An isoleucine on one helix of a bacterial protein-disulfide isomerase lies amid the patch that a 70-residue minibinder is designed to cover, with polar side chains and loops nearby. Everything said here about structures and binding is computed rather than measured.

The target sequence: MERSATLTQPVSAHDHIKGSADAPLTLVEYGDYQCPYCGAAYPVVKRLQKALQKKLRFVFRNFPLTQAHPYALIAAEAAEAAALQDKFWEMHDLLFERQDLLDPDVIHLWAQEIGLNHEKFRNDVKQGIVQERIRKDRQNGILSGVNGTPTFFINGTRYDGSPDYDSMLSVLESELVLHAV

The starting binder: GPTPEEVFDAILDNHNEPEELEKNLAALARMIRNGEVPEEEAAEYTKLLEAFLADKPERLAKFKEQAGLA

Co-folded model of the target and the binder:
């Protein structure tokens, strides 16, 4: 009987990955750009990335809570549409750093600010061409044991601890020791 | 009224409130029983609910019964 949920969809080249492919630590977040708890976790993740540098790769997967958060889906679509122009992380950062300003019109201004082709971005969002990817990521999250946002997985195992920097760093450092050979 | 997808999303969003969870599960089950959900989508919702309600097997069983699923 398994006590902690494990990631059912392995990290692959199709994921949005920040950090080295050879990193011994993989942190996966299932998140929602309108979730206040994800917004609070964003600076924690940034601190972890800075502290662990090349030892950590970070993966973000969309899990929009569409009934609780009216702009979560459009924000997820914006990040994925930006990814089609190789600017996922630029849009990802704006969406969380400016979470309190989030709305559909502002998202289009941010797309222009980060240098996206605006016509392509608008058409990709309007036509919903990234919606299937978002749906699949959310389904994979459900199958992996995601029951709210944010949900983190460290090297494939769901992290059930406090989402603060010290708590997460302690577990990540323990995983690093276990994998040192 | 809400679509099956909106009801399913409400199950995900509000599962920690027992009355909301019961209401939304019953609504989705009724939609499936009444043929409002294509068979492939109903099977997909059921697969996802098997994972999501793994710690609530009595609720899963009630959902399947109300939906007319074996």
């Amino acid at each position: 009987m398994e006590r902690s949920a494990t990631l059912t969809q392995p990290v692959s080249a199709h994921d949005h990955i920040k950090g080295s492919a050879d990193a011994p630590l993989t942190l996966v977040e299932y998140g929602d750009y309108q979730c206040p708890y994800c917004g609070a976790a964003y600076p924690v993740v940034k601190r972890l990335q800075k502290a662990l540098q090349k030892k950590l790769r970070f993966v973000f997967r969309n899990f929009p809570l569409t009934q609780a958060h009216p702009y979560a889906l459009i924000a997820a679509e914006a990040a994925e549409a930006a990814a089609l122009q190789d600017k996922f992380w630029e849009m990802h950062d704006l969406l969380f750093e400016r979470q309190d300003l989030l709305d559909p019109d502002v998202i289009h201004l941010w797309a222009q600010e980060i240098g996206l082709n605006h016509e392509k971005f608008r058409n990709d969002v309007k036509q919903g061409i990234v919606q299937e990817r978002i749906r699949k990521d959310r389904q994979n999250g459900i199958l992996s044991g995601v029951n709210g946002t944010p949900t983190f997985f460290i090297n494939g195992t769901r992290y059930d601890g406090s989402p603060d920097y010290d708590s997460m760093l302690s577990v990540l450092e323990s995983e690093l020791v276990l994998h040192a050979v | 009224g809400p679509t099956p997808e909106e009801v399913f999303d409400a199950i995900l969003d509000n599962h920690n409130e027992p009355e909301e969870l019961e209401k939304n599960l019953a609504a989705l089950a009724r939609m499936i029983r009444n043929g409002e959900v294509p068979e492939e989508e109903a099977a997909e919702y059921t697969k996802l609910l098997e994972a999501f309600l793994a710690d609530k097997p009595e609720r899963l069983a009630k959902f399947k019964e109300q939906a007319g699923l074996a």

That isoleucine is the target's Ile142. The binder faces it with its first and third helices. Below, residues numbered 52 or lower are the binder's, and those numbered 63 or higher are the target's. Each mutant is built on and compared with the template, meaning the best design so far.

Does the Leu12→Glu + Ala51→Leu mutant hold on to the target more tightly? Seemingly not; its predicted grip loosens greatly. In the template, Leu12 on the first helix and Ala51 on the third both rest against the target's Ile142, with Ala51 also touching Leu143. The mutant has no reliable placement. Burying a charge could be responsible, as could crowding a small residue's space.

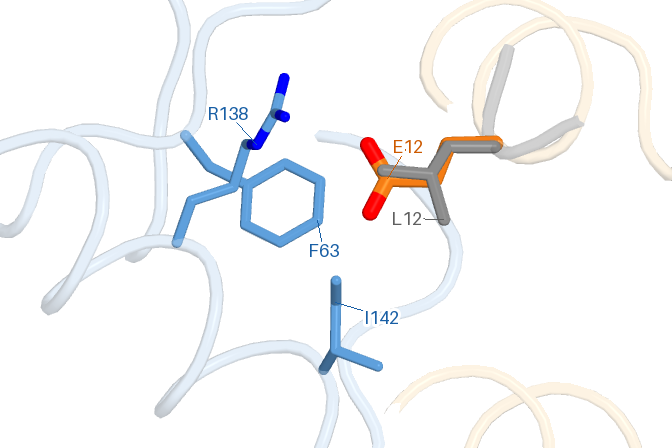
Leu12→Glu is overlaid on the earlier design's pose near Phe63, Arg138 and Ile142, with the old side chain gray, the new one orange and target residues blue. Each close-up shows one of several predicted models, with close polar atoms joined by dashes; a bond that most other predictions lack is treated as absent in the text.

What does Asp9→Glu + Leu12→Phe do to the interaction? It is predicted to loosen it. Asp9, on the first helix, forms a salt bridge with the target's Arg138, which the longer Glu9 trades for a backbone hydrogen bond. Phe12 reaches more of the target, including Phe63, Leu65 and Val146, but Ala51 and Phe52 lose Ile142. The ring may wedge the third helix away.

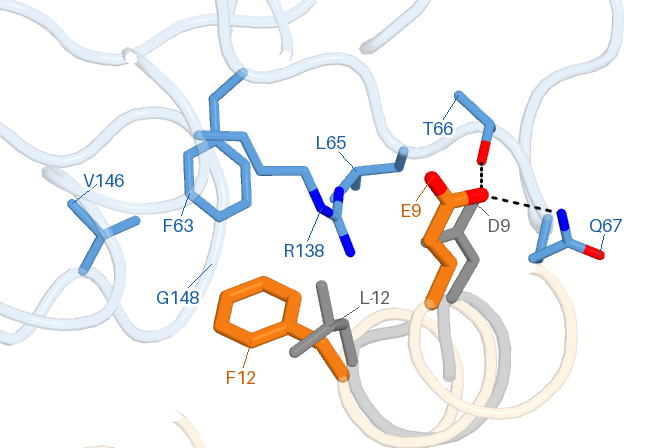
Asp9→Glu + Leu12→Phe is shown with Phe63, Leu65, Thr66, Gln67, Arg138 and Val146.

What is the call on Asp9→Tyr + Leu48→Asn: keep, cut or indifferent? Cut; modelled binding worsens sharply. Tyrosine cannot make Asp9's salt bridge, and polar asparagine replaces a third-helix leucine that covers the target's Gln139, Ile142 and Leu143. Either could explain why no convincing complex emerges.

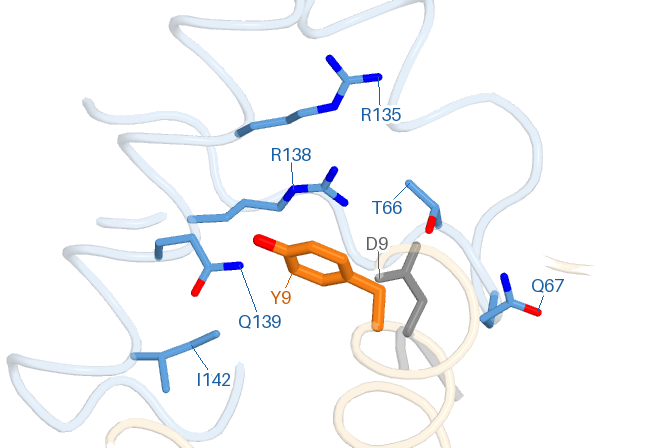
Asp9→Tyr is shown with Thr66, Gln67 and Arg138.

Is binding stronger or weaker with Glu6→Tyr + Phe8→Val? Much weaker, by prediction. On the first helix, Glu6 only grazes the target's Gln67, while Phe8 lies against Ile142. Valine may be too short to do likewise, but the mutant's position is too uncertain to separate the two effects.

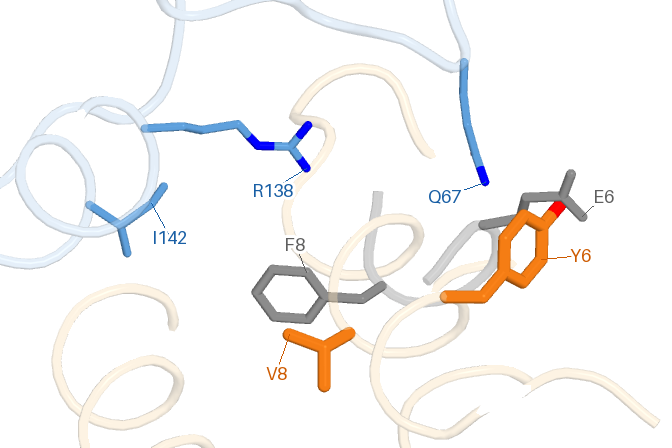
Glu6→Tyr + Phe8→Val is shown with Gln67, Arg138 and Ile142.

Does Glu44→His + Leu48→Lys sacrifice binding strength? Yes, a great deal of predicted strength. Glu44, on the third helix, pairs with the target's Arg135 and hydrogen-bonds to Gln139. Histidine removes that negative charge, while lysine brings a positive one to the greasy Ile142 and Leu143. Both are plausible reasons why the mutant finds no dependable pose.

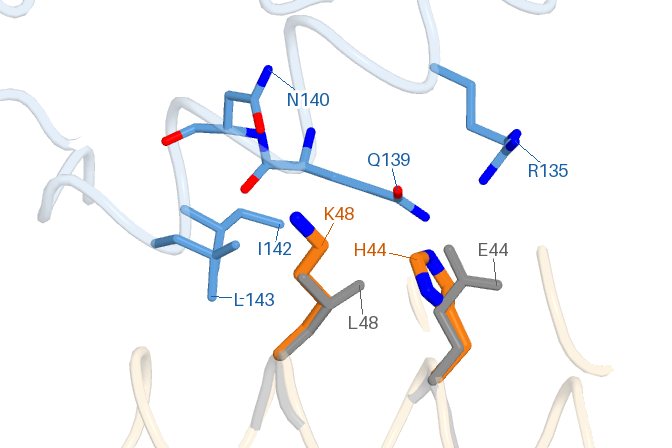
Glu44→His + Leu48→Lys is overlaid on the earlier design's pose near Arg135, Gln139, Ile142 and Leu143.

What is the binding outcome of Leu12→Ile? A predicted improvement, and this mutant becomes the template. Leucine touches only the target's Ile142, whereas isoleucine also meets Phe63 and Arg138. Next door, Asp13 gains a salt bridge to Arg138, although it loses Ala68 and Ala51 slips off Ile142. Branching closer to the backbone seems to fit this hydrophobic spot better without adding bulk.

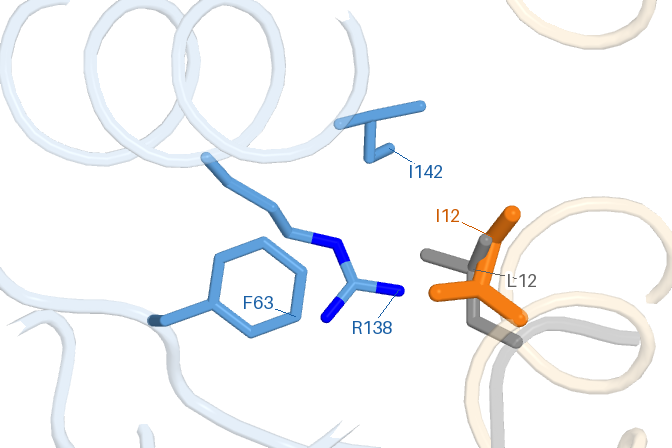
Leu12→Ile is shown with Phe63, Arg138 and Ile142.

Does Asp9→Glu by itself tighten the hold? Seemingly not; the modelled grip loosens. Glu9 hydrogen-bonds to the target's Thr66 and Gln67, but the salt bridge to Arg138 goes, as does Ile12's contact with that arginine. Since the charge is unchanged, the extra carbon probably puts the acid in the wrong place.

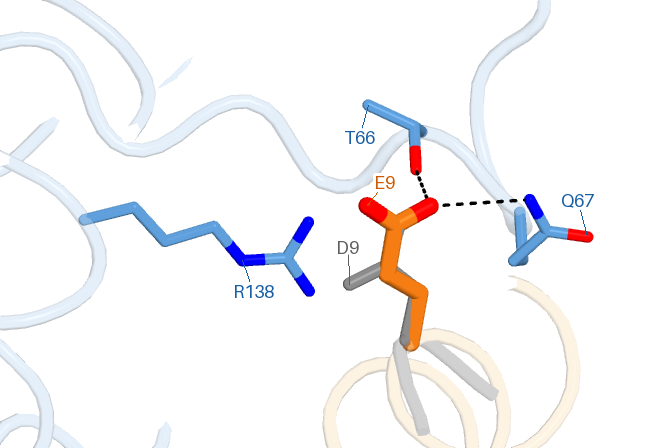
Asp9→Glu is shown with Thr66, Gln67 and Arg138.

What does Glu44→Tyr + Phe52→Leu do to the interaction? It loosens it greatly in the prediction. Glu44 now only brushes the target's Gln139, and Tyr44 gains a hydrogen bond there. However, the third helix's Phe52 sits against Ile142 and Asn147, while Leu52 hardly reaches the surface, and Phe8 loses Ile142 too. Thinner cover over Ile142 is the likelier cause.

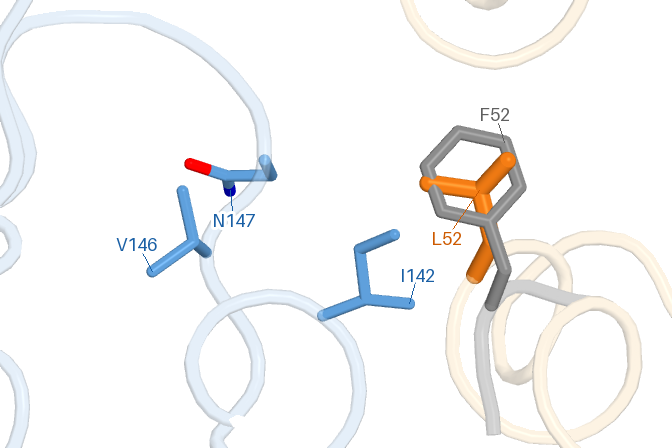
Phe52→Leu is shown with Ile142, Val146 and Asn147.

Is His15→Lys one to keep, cut or shrug at? Shrug; predicted binding is flat, and the template stays. His15, in the loop after the first helix, hydrogen-bonds to the backbone of the target's Asn147, which lysine merely skims. Either that bond matters little, or Asp13's regained bond to the Ala68 backbone compensates.

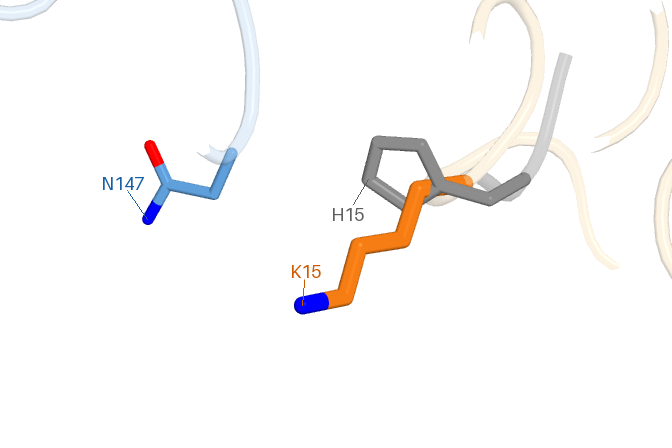
His15→Lys is shown with Asn147.

Is binding stronger or weaker with Ala10→Arg + Glu44→Asn? Stronger, by prediction, and both mutations enter the template. Ala10, on the first helix, simply touches the target's Gln67, while arginine adds a hydrogen bond. Asn44 turns a glancing contact with Gln139 into another. Glutamine's amide welcomes such partners, but the credit cannot be divided.

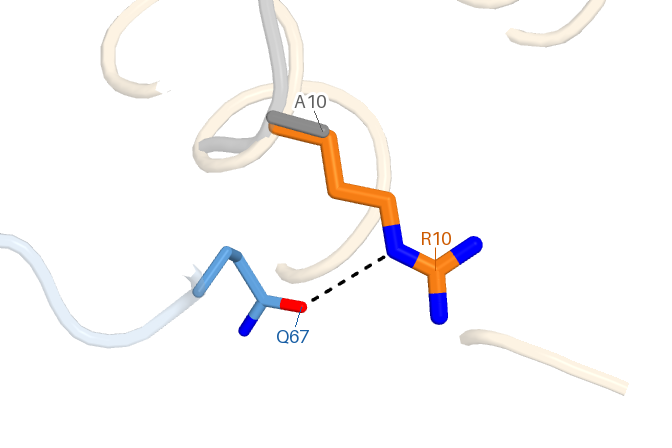
Ala10→Arg is shown with Gln67.

Does Glu6→Tyr alone sacrifice binding strength? Yes, the computed loss is large. Tyr6 lies against the target's Gln67, which glutamate scarcely reaches, so the contacts do not explain the result. It does caution against blaming the earlier paired loss on Phe8→Val.

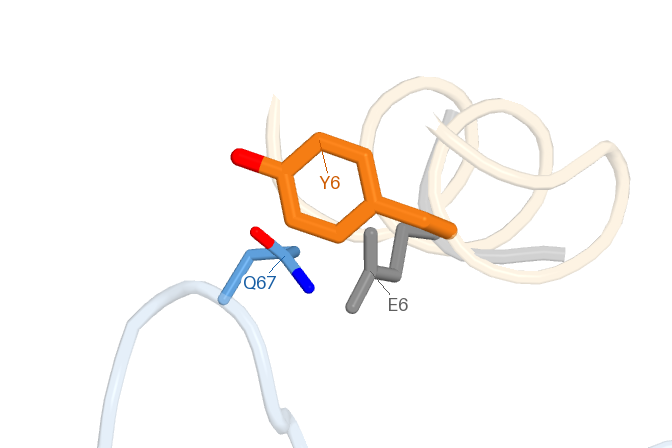
Glu6→Tyr is shown with Gln67.

What is the binding outcome of Arg10→His + Ile12→Met? A steep predicted reduction. His10 preserves arginine's contacts with the target's Gln67, but Met12 keeps only Ile142, giving up Phe63 and Arg138. This suggests that flexible methionine fills the space less well than isoleucine, though the pairing prevents a firm verdict.

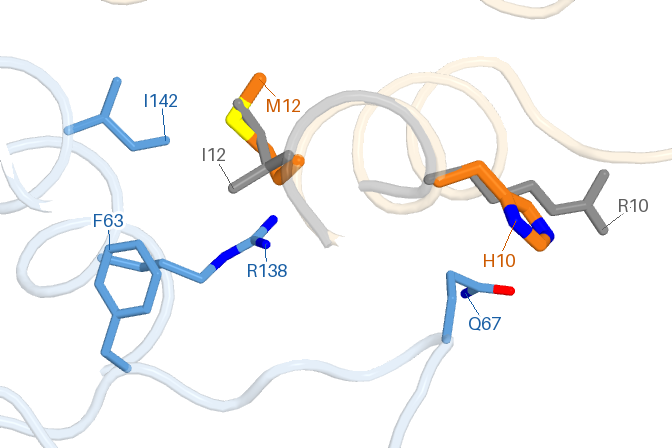
Arg10→His + Ile12→Met is shown with Phe63, Gln67, Arg138 and Ile142.

Does the Arg10→Ser + His15→Tyr mutant hold on more tightly? Seemingly yes; its predicted grip improves, making it the template. Ser10 all but lets go of the target's Gln67, and Tyr15 leans on Asn147 in place of histidine's backbone bond. Meanwhile, Asp13 recovers its packing and backbone hydrogen bond at Ala68. The ring or a better-seated Asp13 may help, and Arg10's hydrogen bond appears dispensable.

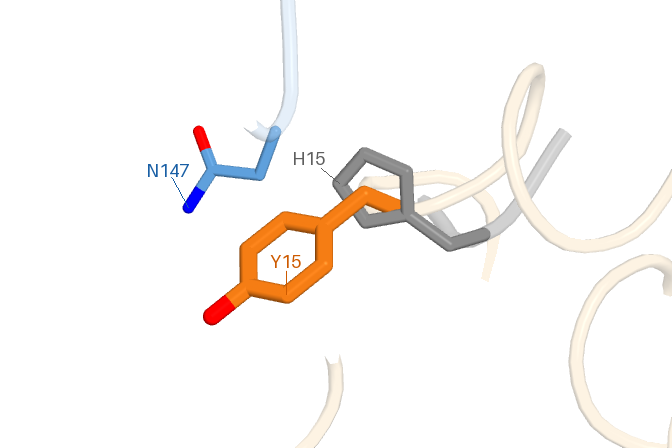
His15→Tyr is shown with Asn147.

What does Ser10→Glu + Ala51→Asn do to the interaction? It loosens it severely in the model. Glu10 rests on the target's Gln67 and Asn51 still touches Leu143, but Asp13 loses its salt bridge to Arg138. Another acid near Asp13 may disturb it, or a polar amide may sit poorly against leucine.

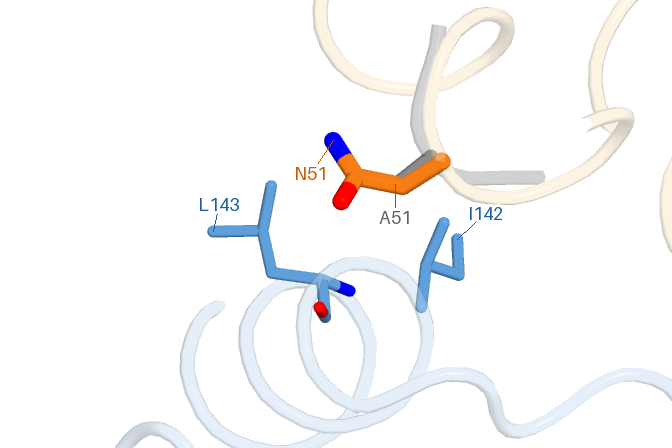
Ala51→Asn is shown with Ile142 and Leu143.

What is the call on Phe52→Ile: keep, cut or indifferent? Cut; expected binding falls a long way. Isoleucine touches the target's Ile142 and Asn147 just as phenylalanine does, and only Ile12's contact with Arg138 disappears. That is a thin explanation, but the broad, flat ring may brace the interface in a way that smaller aliphatic side chains cannot.

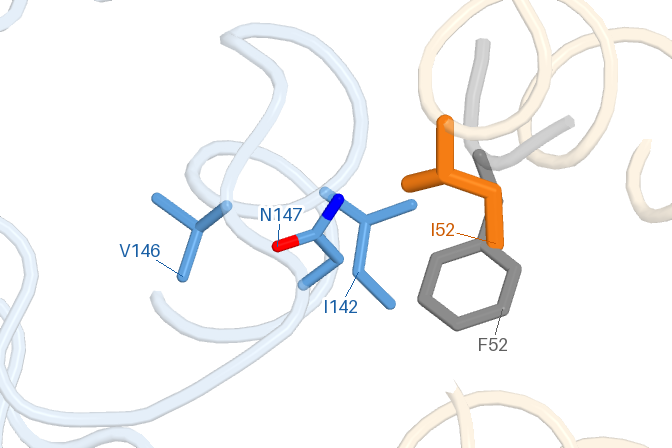
Phe52→Ile is shown with Ile142, Val146 and Asn147.

Is binding stronger or weaker with Glu6→Asp + Lys47→Ala? Neither; it is predicted to be about equal, so the template stands. Asp6 remains an acid at the fringe of the target's Gln67. Ala47, on the third helix, drops lysine's contact with Leu143, which seems to contribute little.

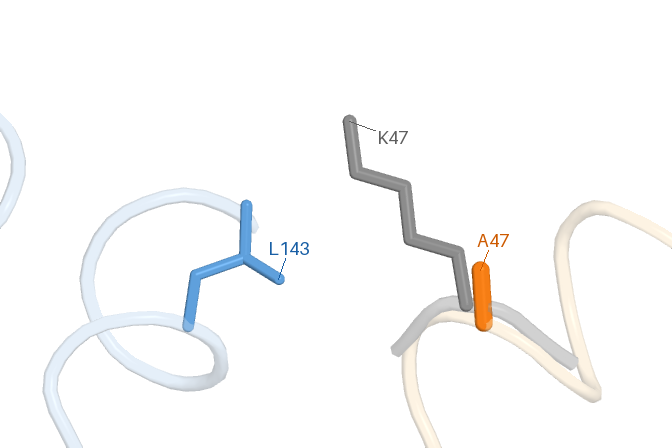
Lys47→Ala is shown with Leu143.

Does Leu48→Ile + Phe52→Tyr sacrifice binding strength? Yes, predicted strength drops heavily, and no trustworthy pose remains. Both original residues press on the target's Ile142. Shifting a branch or adding a hydroxyl looks conservative, yet either could upset a snug fit.

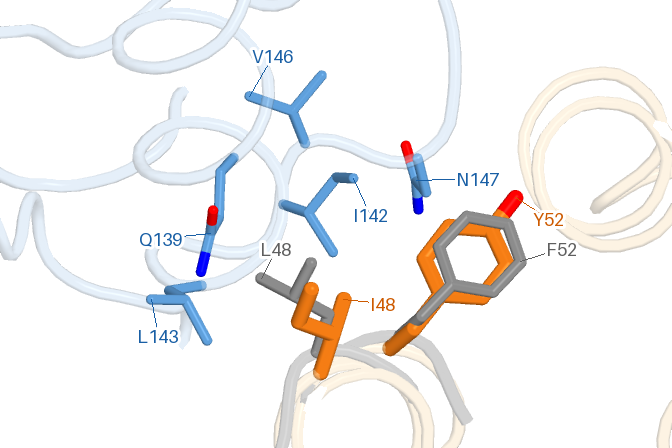
Leu48→Ile + Phe52→Tyr is shown with Gln139, Ile142, Leu143, Val146 and Asn147.

The best design overall carries Ala10→Ser + Leu12→Ile + His15→Tyr + Glu44→Asn. It has a confidently modelled interface and is predicted to bind far better than the start.

Its sequence: GPTPEEVFDSIIDNYNEPEELEKNLAALARMIRNGEVPEEEAANYTKLLEAFLADKPERLAKFKEQAGLA

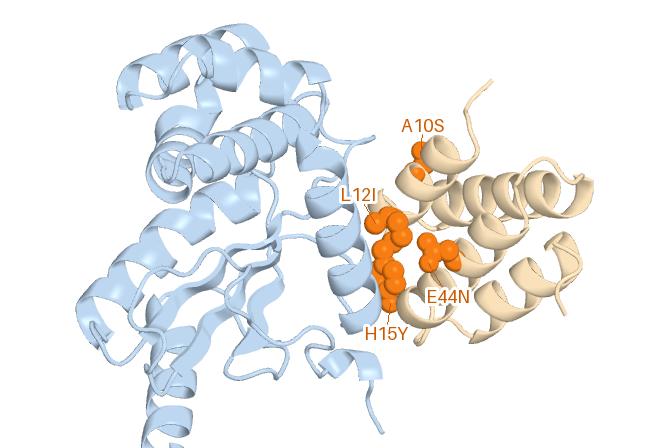
The final complex is shown with the target pale blue, the binder pale orange and side chains that differ from the start as orange spheres.

The predictions favor a close hydrophobic fit around the target's Ile142, supplied by the binder's Phe8, Ile12, Leu48 and Phe52, with small Ala51 against Leu143. Single mutations support isoleucine at 12 and phenylalanine at 52; the case for the others rests on contacts and paired changes. Beside this core, they favor short acids: Asp9 and Asp13 both pair with the target's Arg138, and Asp13 also bonds to the backbone from Thr66 to Ala68.

The edges look more tolerant. Serine at 10, tyrosine at 15 and asparagine at 44 each arrive in a favorable pair, and Lys47 seems optional. The predictions disfavor tyrosine at 6, a longer acid at 9 and, less certainly, polar groups or extra bulk against Ile142 and Leu143. Added contacts are no guarantee of better predicted binding, especially when they come at the expense of that core or the salt bridges to Arg138.